# Side-chain changes in a minibinder against a putative gamma-glutamylcyclotransferase

Target, a putative gamma-glutamylcyclotransferase from Actinocorallia: MPDLFVYGTLRFPEILEALLGRVPRLSPASADGWRVAALPGLAYPGLVRAEGRAEGLVVEGLAEAELEILHAYEDDDYTVETVPLTDGRRALAYVWRHAALPDAWDPAAFDVAAWVPVCVAFRAELPRDRAPREAG

Starting binder, 87 residues: MSVREEVRELLRNNGYSEDEIERVMKILKRFRKRIRRLRERHRKGANGEEIEREIWRLRFRLRRRGMPPEDVIEKIISILLSSDDDD

Co-folded model of the target and the binder:
Amino acid sequence: MPDLFVYGTLRFPEILEALLGRVPRLSPASADGWRVAALPGLAYPGLVRAEGRAEGLVVEGLAEAELEILHAYEDDDYTVETVPLTDGRRALAYVWRHAALPDAWDPAAFDVAAWVPVCVAFRAELPRDRAPREAG
Amino acid sequence: MSVREEVRELLRNNGYSEDEIERVMKILKRFRKRIRRLRERHRKGANGEEIEREIWRLRFRLRRRGMPPEDVIEKIISILLSSDDDD
């Protein structure tokens, strides 16, 4: 299963817990040639190409079904790209498709507690094939 | 009244600015096209699970943009599903 580089709302264990029902293994990571940008009128950020370094985490050990949940969560405002990390790993990342602000997004300013209910509702309201794809 | 006009009127009546309304309408444009296509396939015998998934995606997208209260989101969805207007 591929590793996933997260830099925005998914970098928070509370958000991963709300979406997946567990906190996967997380390790610090960075990507050169990218930045974590503030977005016009949005509380969440986007990853865009730029001189510099994007800071984040790698999410390890995702099952295919879990990755599908995260793809749906980020939806079609992001594309999925493979990004080389500064420690030599390669990971999937959600790259922003639209215009971004020149400002950096500040993860310390993000109101995680206010976002958790959004993620709980997202997970709870999955479509008709909402029976978990469980082993067995 | 067209789907576009109904949704704009709903949002104005709920105190949204013209800038906010246009951001919502941009979201709805793509979802409306996709949902209409999926409904046509459903009328031809395909199951409705893709329609349910698209509605769920739309609900979440609106929720992420700060479209409370929930009843406004449900009214938008209802308008979208009950009309065949194509802009």
């Amino acid at each position: 299963m591929p590793d996933l580089f997260v830099y925005g709302t998914l970098r928070f264990p509370e958000i991963l817990e709300a979406l997946l029902g567990r906190v996967p293994r997380l390790s610090p990571a960075s990507a050169d040639g990218w930045r974590v940008a503030a977005l016009p009128g949005l509380a969440y950020p986007g990853l865009v190409r730029a001189e510099g370094r994007a800071e984040g985490l790698v999410v390890e050990g995702l099952a295919e079904a879990e990755l599908e949940i995260l793809h749906a969560y980020e939806d079609d405002d992001y594309t999925v790209e493979t990004v080389p990390l500064t420690d030599g790993r390669r990971a999937l990342a959600y790259v922003w498709r639209h215009a971004a602000l020149p400002d950096a997004w500040d993860p310390a300013a993000f109101d995680v507690a206010a976002w958790v209910p959004v993620c709980v509702a997202f997970r709870a309201e999955l479509p008709r094939d909402r029976a978990p794809r469980e082993a067995g | 009244m067209s789907v576009r006009e109904e949704v704009r009127e709903l949002l104005r009546n709920n105190g949204y600015s013209e800038d906010e309304i246009e951001r919502v309408m941009k979201i709805l444009k793509r979802f409306r096209k996709r949902i209409r296509r999926l409904r046509e396939r459903h009328r031809k015998g395909a199951n409705g699970e893709e329609i349910e998934r698209e509605i769920w995606r739309l609900r979440f997208r609106l929720r992420r943009r700060g479209m409370p209260p929930e009843d406004v989101i449900e009214k938008i969805i209802s308008i979208l599903l009950s009309s065949d207007d194509d802009d």

The target site combined an acidic loop (Asp75 to Asp77), an aromatic surface (Tyr44, Tyr73, Trp115, Phe122) and the stretch from Glu125 to Arg128. The binder engaged it mainly through helix 3. All structures and effects were computed, and none was confirmed by experiment. Each variant was compared with the baseline, the best design up to that point.

## 1. R64Y

Binder Arg64, in helix 3, lay against target Tyr44 and Trp115 and hydrogen-bonded to the Tyr73 backbone. Built from the starting design, R64Y was predicted to be the weaker binder. It could not be placed reliably, perhaps because tyrosine is rigid and uncharged.

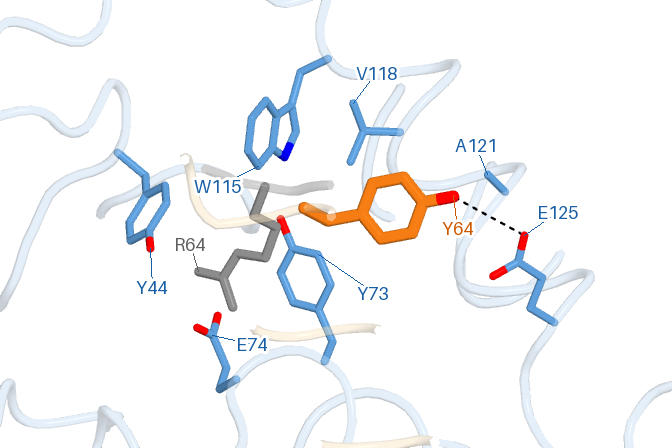
R64Y, with the old side chain gray, the new one orange and target residues, including Tyr44, Tyr73 and Trp115, blue. The close-ups each come from a single predicted structure, whose polar contacts are dashed; a bond that most other predictions lack is treated as absent in the text.

## 2. D85P

Binder Asp85, in the C-terminal tail, had no lasting target contact. D85P made no evident difference to predicted binding and was not kept. The variant's placement was uncertain, so this result deserved caution.

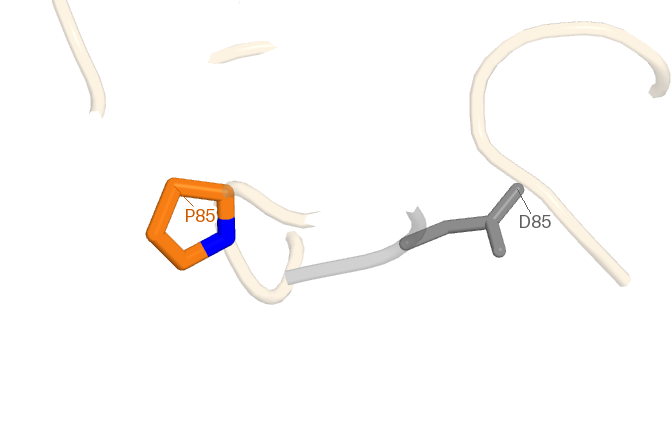
D85P laid onto the earlier design's pose, with no target residue close enough to draw.

## 3. F60H

Binder Phe60, in helix 3, rested on target Tyr73, Val118 and Phe122. Calculations indicated that F60H favored complex formation, and it entered the baseline.

Histidine stayed against target Tyr73 and Phe122 and hydrogen-bonded to the Tyr73 backbone. Binder Arg63 also reached target Ala121, while binder Arg64 gained a salt bridge and backbone hydrogen bond with target Glu74. A polar ring probably suited a spot offering both aromatic surface and accessible backbone.

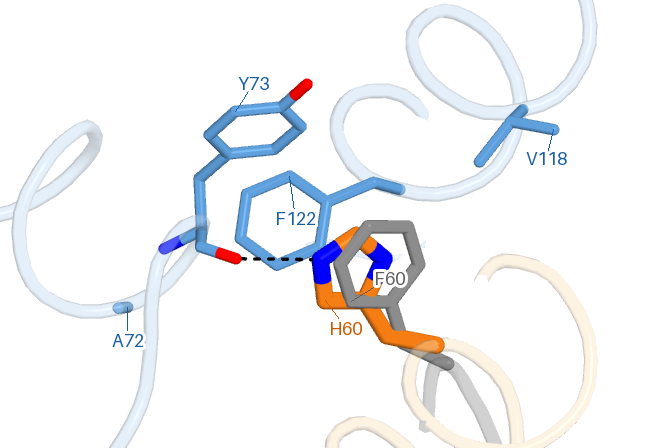
F60H beside target Ala72, Tyr73, Val118 and Phe122.

## 4. R34H

In the baseline, binder Arg34 of helix 2 formed a salt bridge with target Asp76. R34H destabilized the modelled complex. Histidine made no persistent contact, and the lost charge pairing apparently outweighed new contacts from binder Arg59 to target Glu125 and from binder Arg63 to target Val118.

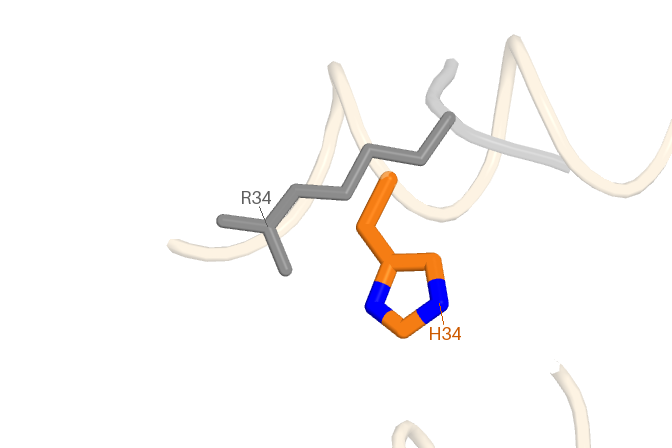
R34H, with the old binder laid onto the new pose and no target residue within drawing range.

## 5. R63H

Binder Arg63, in helix 3, touched target Ala121 and formed a salt bridge with Glu125. The R63H variant was predicted to bind far more weakly than the baseline. No dependable arrangement emerged; short and mostly neutral, histidine presumably could not sustain the bridge.

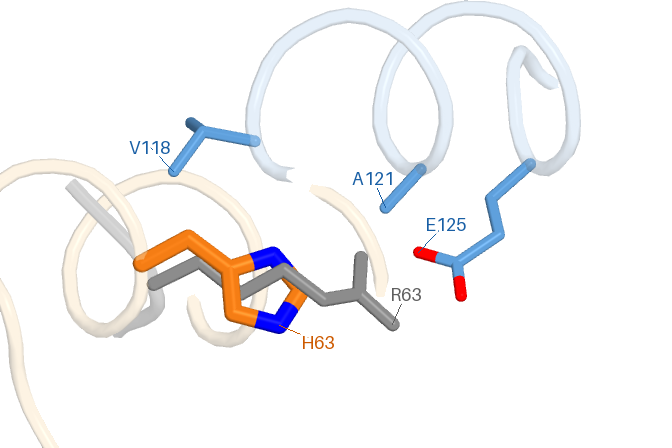
R63H beside target Val118, Ala121 and Glu125.

## 6. R64Q

Binder Arg64 lay on target Tyr44 and Trp115, hydrogen-bonded to the Tyr73 and Glu74 backbone, and paired with the Glu74 carboxylate. R64Q amounted to a large loss for predicted binding, with no reliable binding geometry. Glutamine can still donate hydrogen bonds, which suggested that charge or reach was missing.

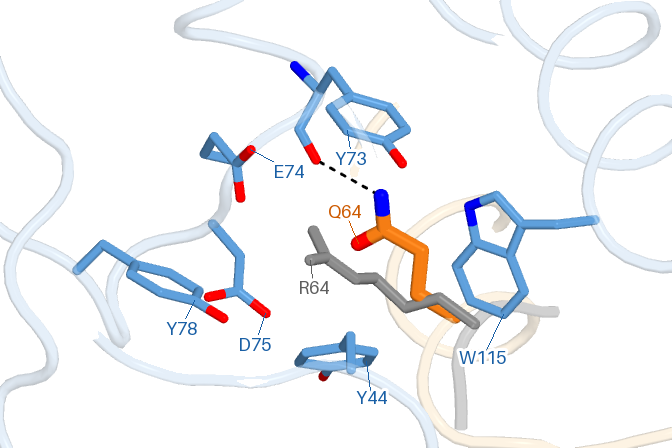
R64Q among target residues including Tyr44, Tyr73, Glu74 and Trp115.

## 7. E52Y

Binder Glu52, in helix 3, did not consistently touch the target. In the calculations, E52Y favored complex formation, and it was carried forward. Tyrosine settled against target Pro127 and hydrogen-bonded to the Glu125 backbone. Aromatic rings pack well on proline, so the gain plausibly came from extending the interface.

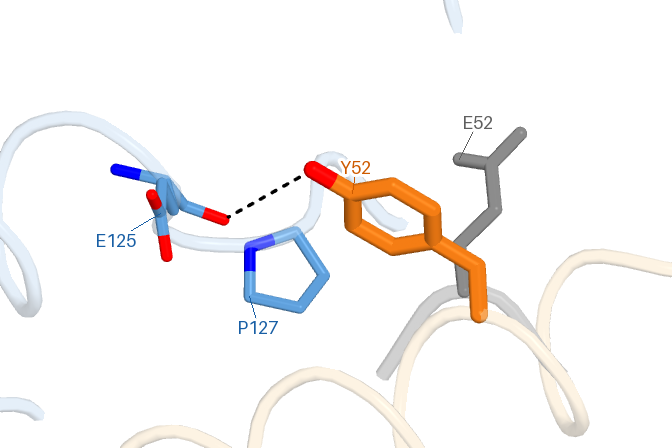
E52Y beside target Glu125 and Pro127.

## 8. R63A

Binder Arg63 now touched target Val118 as well as Ala121, and still paired with Glu125. R63A greatly destabilized the predicted complex and left its geometry uncertain. A methyl group probably replaced neither the charge nor the packing.

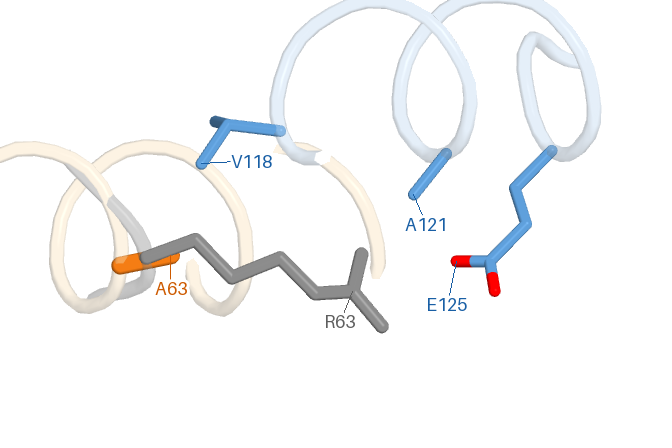
R63A beside target Val118, Ala121 and Glu125.

## 9. R30K

Binder Arg30, in helix 2, formed a salt bridge with target Asp76. The R30K variant was predicted to bind about as well as the baseline and was not adopted. Lysine preserved the bridge, consistent with either cation serving here.

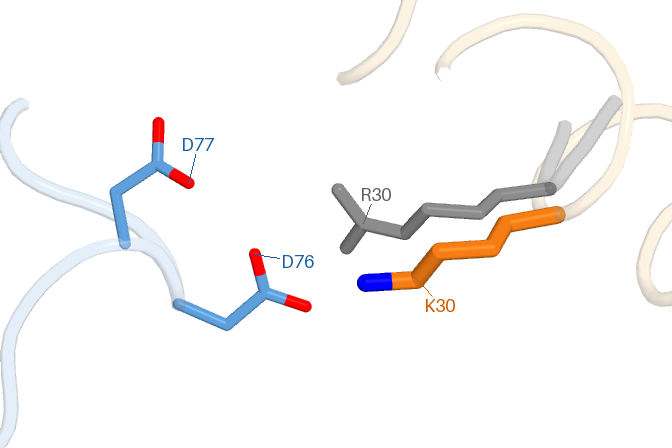
R30K beside target Asp76 and Asp77.

## 10. R64K

Binder Arg64 contacted target Tyr44 and Trp115 and hydrogen-bonded to the Tyr73 and Glu74 backbone. R64K was a gain for predicted binding and joined the baseline.

Lysine kept the aromatic contacts without the hydrogen bonds, so those bonds appeared dispensable. Binder Arg53 also came against target Arg130, despite their like charges. A flexible cation may suit aromatic rings near acidic residues, but the contacts did not explain lysine's advantage over arginine.

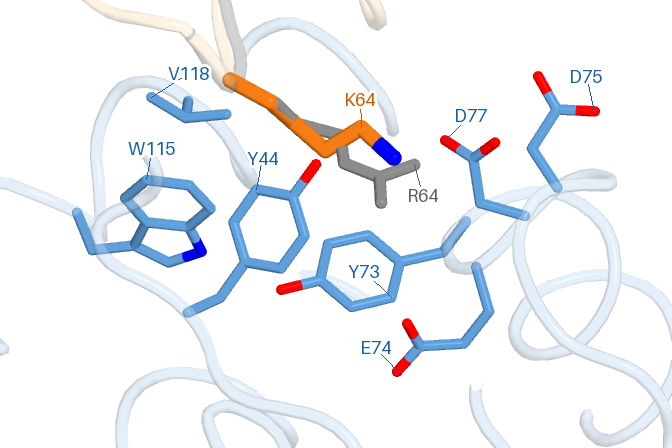
R64K among target residues including Tyr44, Tyr73, Glu74 and Trp115.

## 11. R30H

Binder Arg30 still paired with target Asp76. Calculations indicated that R30H was roughly neutral toward complex formation, and arginine was retained. Histidine had no lasting contact, suggesting that this bridge contributed little.

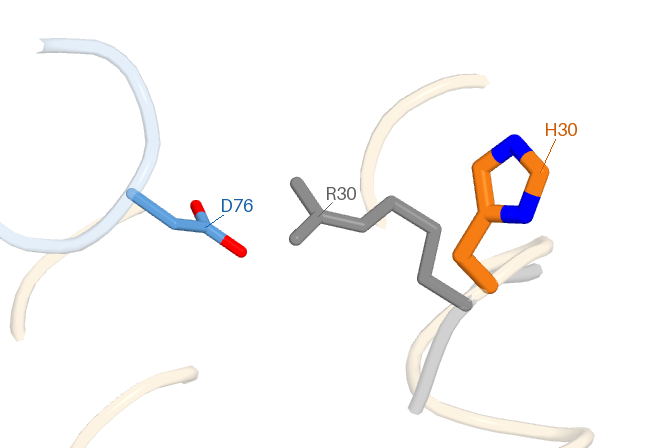
R30H beside target Asp76.

## 12. E49D

Binder Glu49, in helix 3, formed a salt bridge with target Arg128. E49D left predicted stability essentially unchanged and was not kept. The shorter aspartate lost the bridge and only grazed target Arg130, so this outlying charge pair was probably minor.

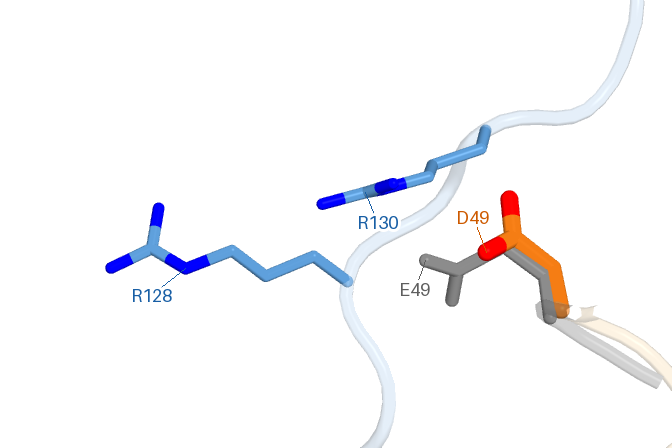
E49D beside target Arg128 and Arg130.

## 13. K33R

Binder Lys33, in helix 2, had no regular partner on the target. The K33R variant was computed to be neither a stronger nor a weaker binder, and the baseline stood. Arginine likewise stayed out of the interface.

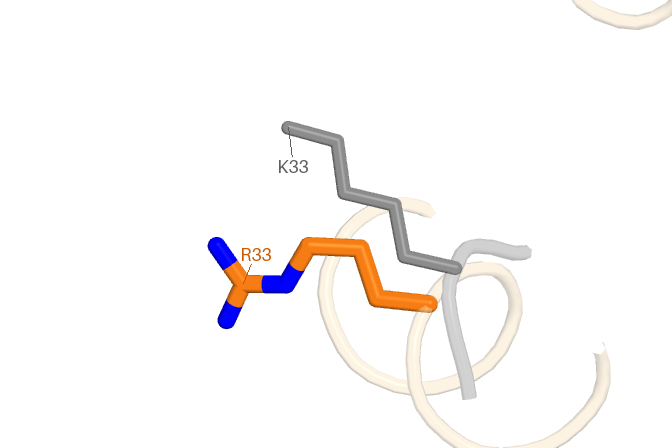
K33R, with no target residue near enough to show.

## 14. Y52E

Binder Tyr52 lay on target Pro127 and hydrogen-bonded to the Glu125 backbone. The reversion Y52E was a loss for predicted binding. Those contacts vanished, and a new salt bridge from binder Arg65 to target Asp77 evidently did not compensate, supporting tyrosine's value in this baseline too.

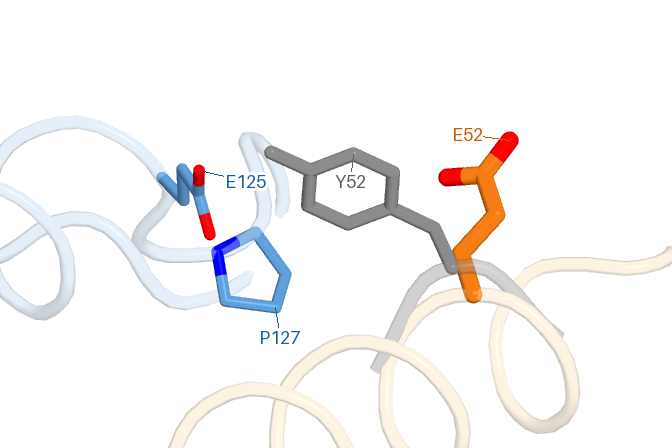
Y52E beside target Glu125 and Pro127.

## 15. R43G

Binder Arg43, in helix 2, made no sustained target contact. R43G was calculated to be about neutral toward complex formation and was not adopted. Salt bridges from binder Arg57 to target Asp76 and binder Arg61 to target Asp77 disappeared, hinting at redundancy around the acidic loop.

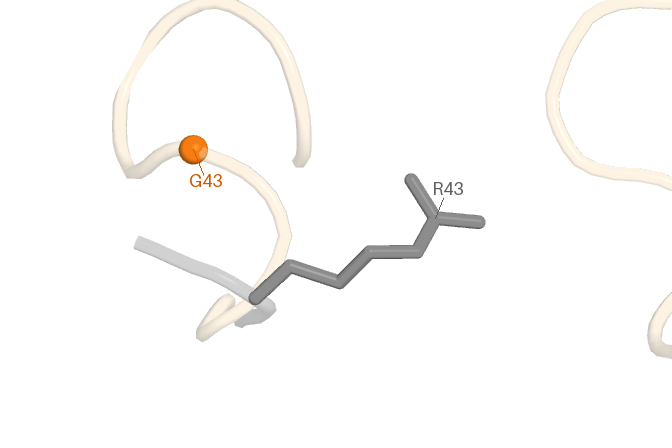
R43G, with the old binder laid onto the new pose and no target residue close enough to draw.

## 16. R63Y

Binder Arg63 ran along target Val118 and Ala121 and paired with Glu125. R63Y strongly destabilized the modelled complex, and no trustworthy placement was found. As with histidine and alanine, the missing positive charge was a likely cause, and aromatic bulk did not substitute.

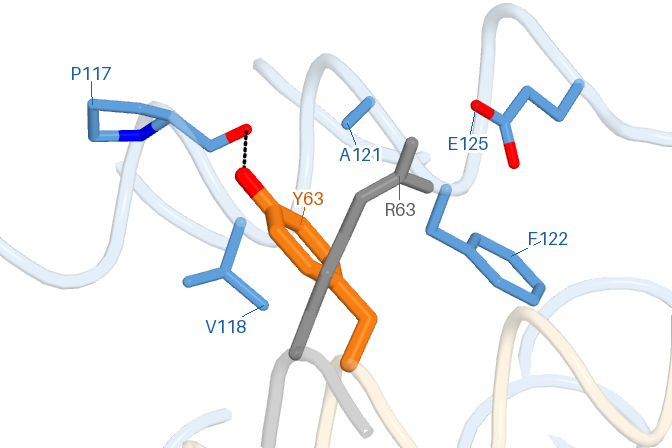
R63Y among target residues including Val118, Ala121 and Glu125.

## 17. H60A

Binder His60 sat against target Tyr73 and Phe122 and hydrogen-bonded to the Tyr73 backbone. The H60A variant was predicted to be much the weaker binder, and its position was unresolved. Alanine presumably left empty the space that histidine or phenylalanine had filled.

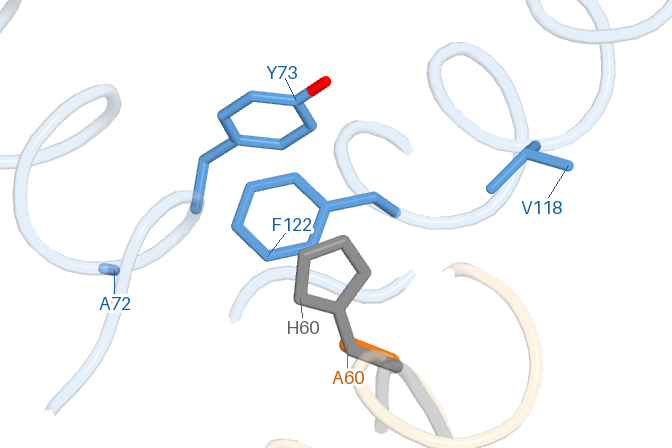
H60A beside target Ala72, Tyr73, Val118 and Phe122.

## 18. R57H

Binder Arg57, in helix 3, formed salt bridges with target Asp75 and Asp76. R57H represented a large loss for predicted binding. Histidine touched and hydrogen-bonded to target Asp75 but formed no salt bridge, probably the main cost. Binder Trp56 and Arg63 also lost their packing against target Ala72 and Val118, respectively, although new hydrogen bonds appeared elsewhere.

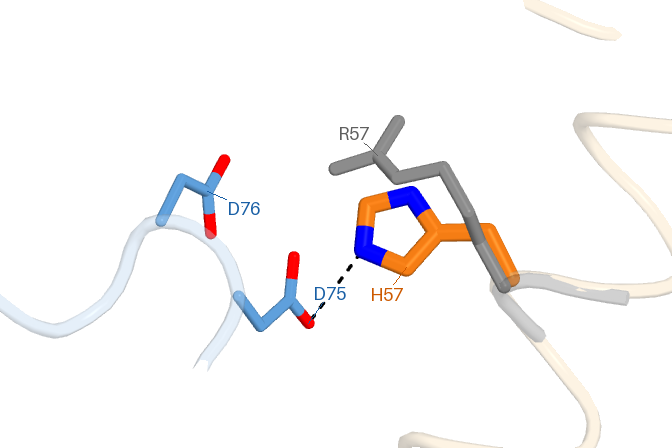
R57H beside target Asp75 and Asp76.

## 19. K64V

Binder Lys64 rested on target Tyr44 and Trp115. K64V greatly destabilized the predicted complex. Valine still touched those rings, so packing alone seemed insufficient without a long, positive side chain. Among other rearrangements, binder Tyr52 lost its hydrogen bond to target Glu125, and binder Arg61 its bridge to target Asp77.

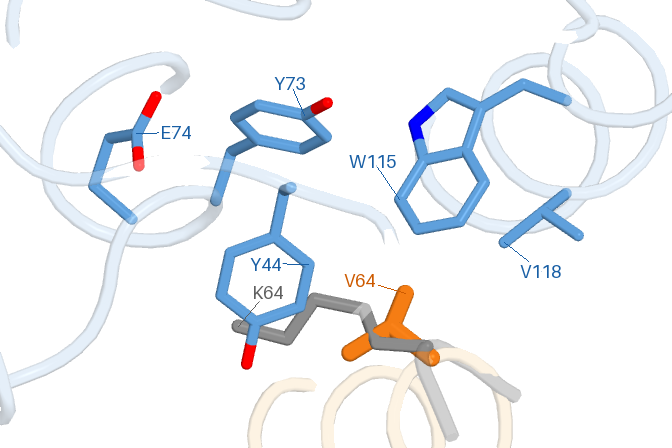
K64V among target residues including Tyr44, Glu74 and Trp115.

## Final design and target preferences

The best design, F60H/E52Y/R64K, had a confidently modelled interface and was predicted to bind far better than the starting binder.

Final sequence: MSVREEVRELLRNNGYSEDEIERVMKILKRFRKRIRRLRERHRKGANGEEIYREIWRLRHRLRKRGMPPEDVIEKIISILLSSDDDD

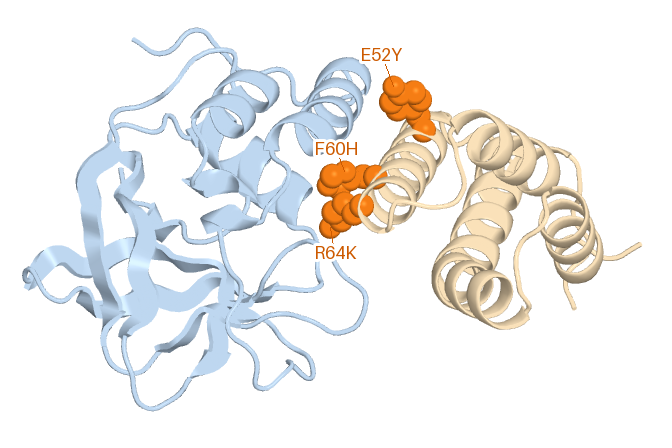
The final complex, with the target pale blue, the binder pale orange and the side chains changed by F60H/E52Y/R64K as orange spheres.

The predictions favored a binder helix presenting rings flanked by long cations. Binder Tyr52 and His60 each combined ring packing with a hydrogen bond to the target backbone. Arginine was preferred at binder position 57, facing target Asp75 and Asp76, and at 63, facing target Glu125. At binder position 64, against target Tyr44 and Trp115, lysine did best, followed by arginine. Binder Trp56 and Arg61 made broad contacts but were never varied.

The predictions disfavored removing the positive charge at binder positions 34, 57, 63 or 64, or the ring at 52 or 60. They tolerated the changes tried at binder positions 30, 33, 43 and 49, even where a salt bridge was lost.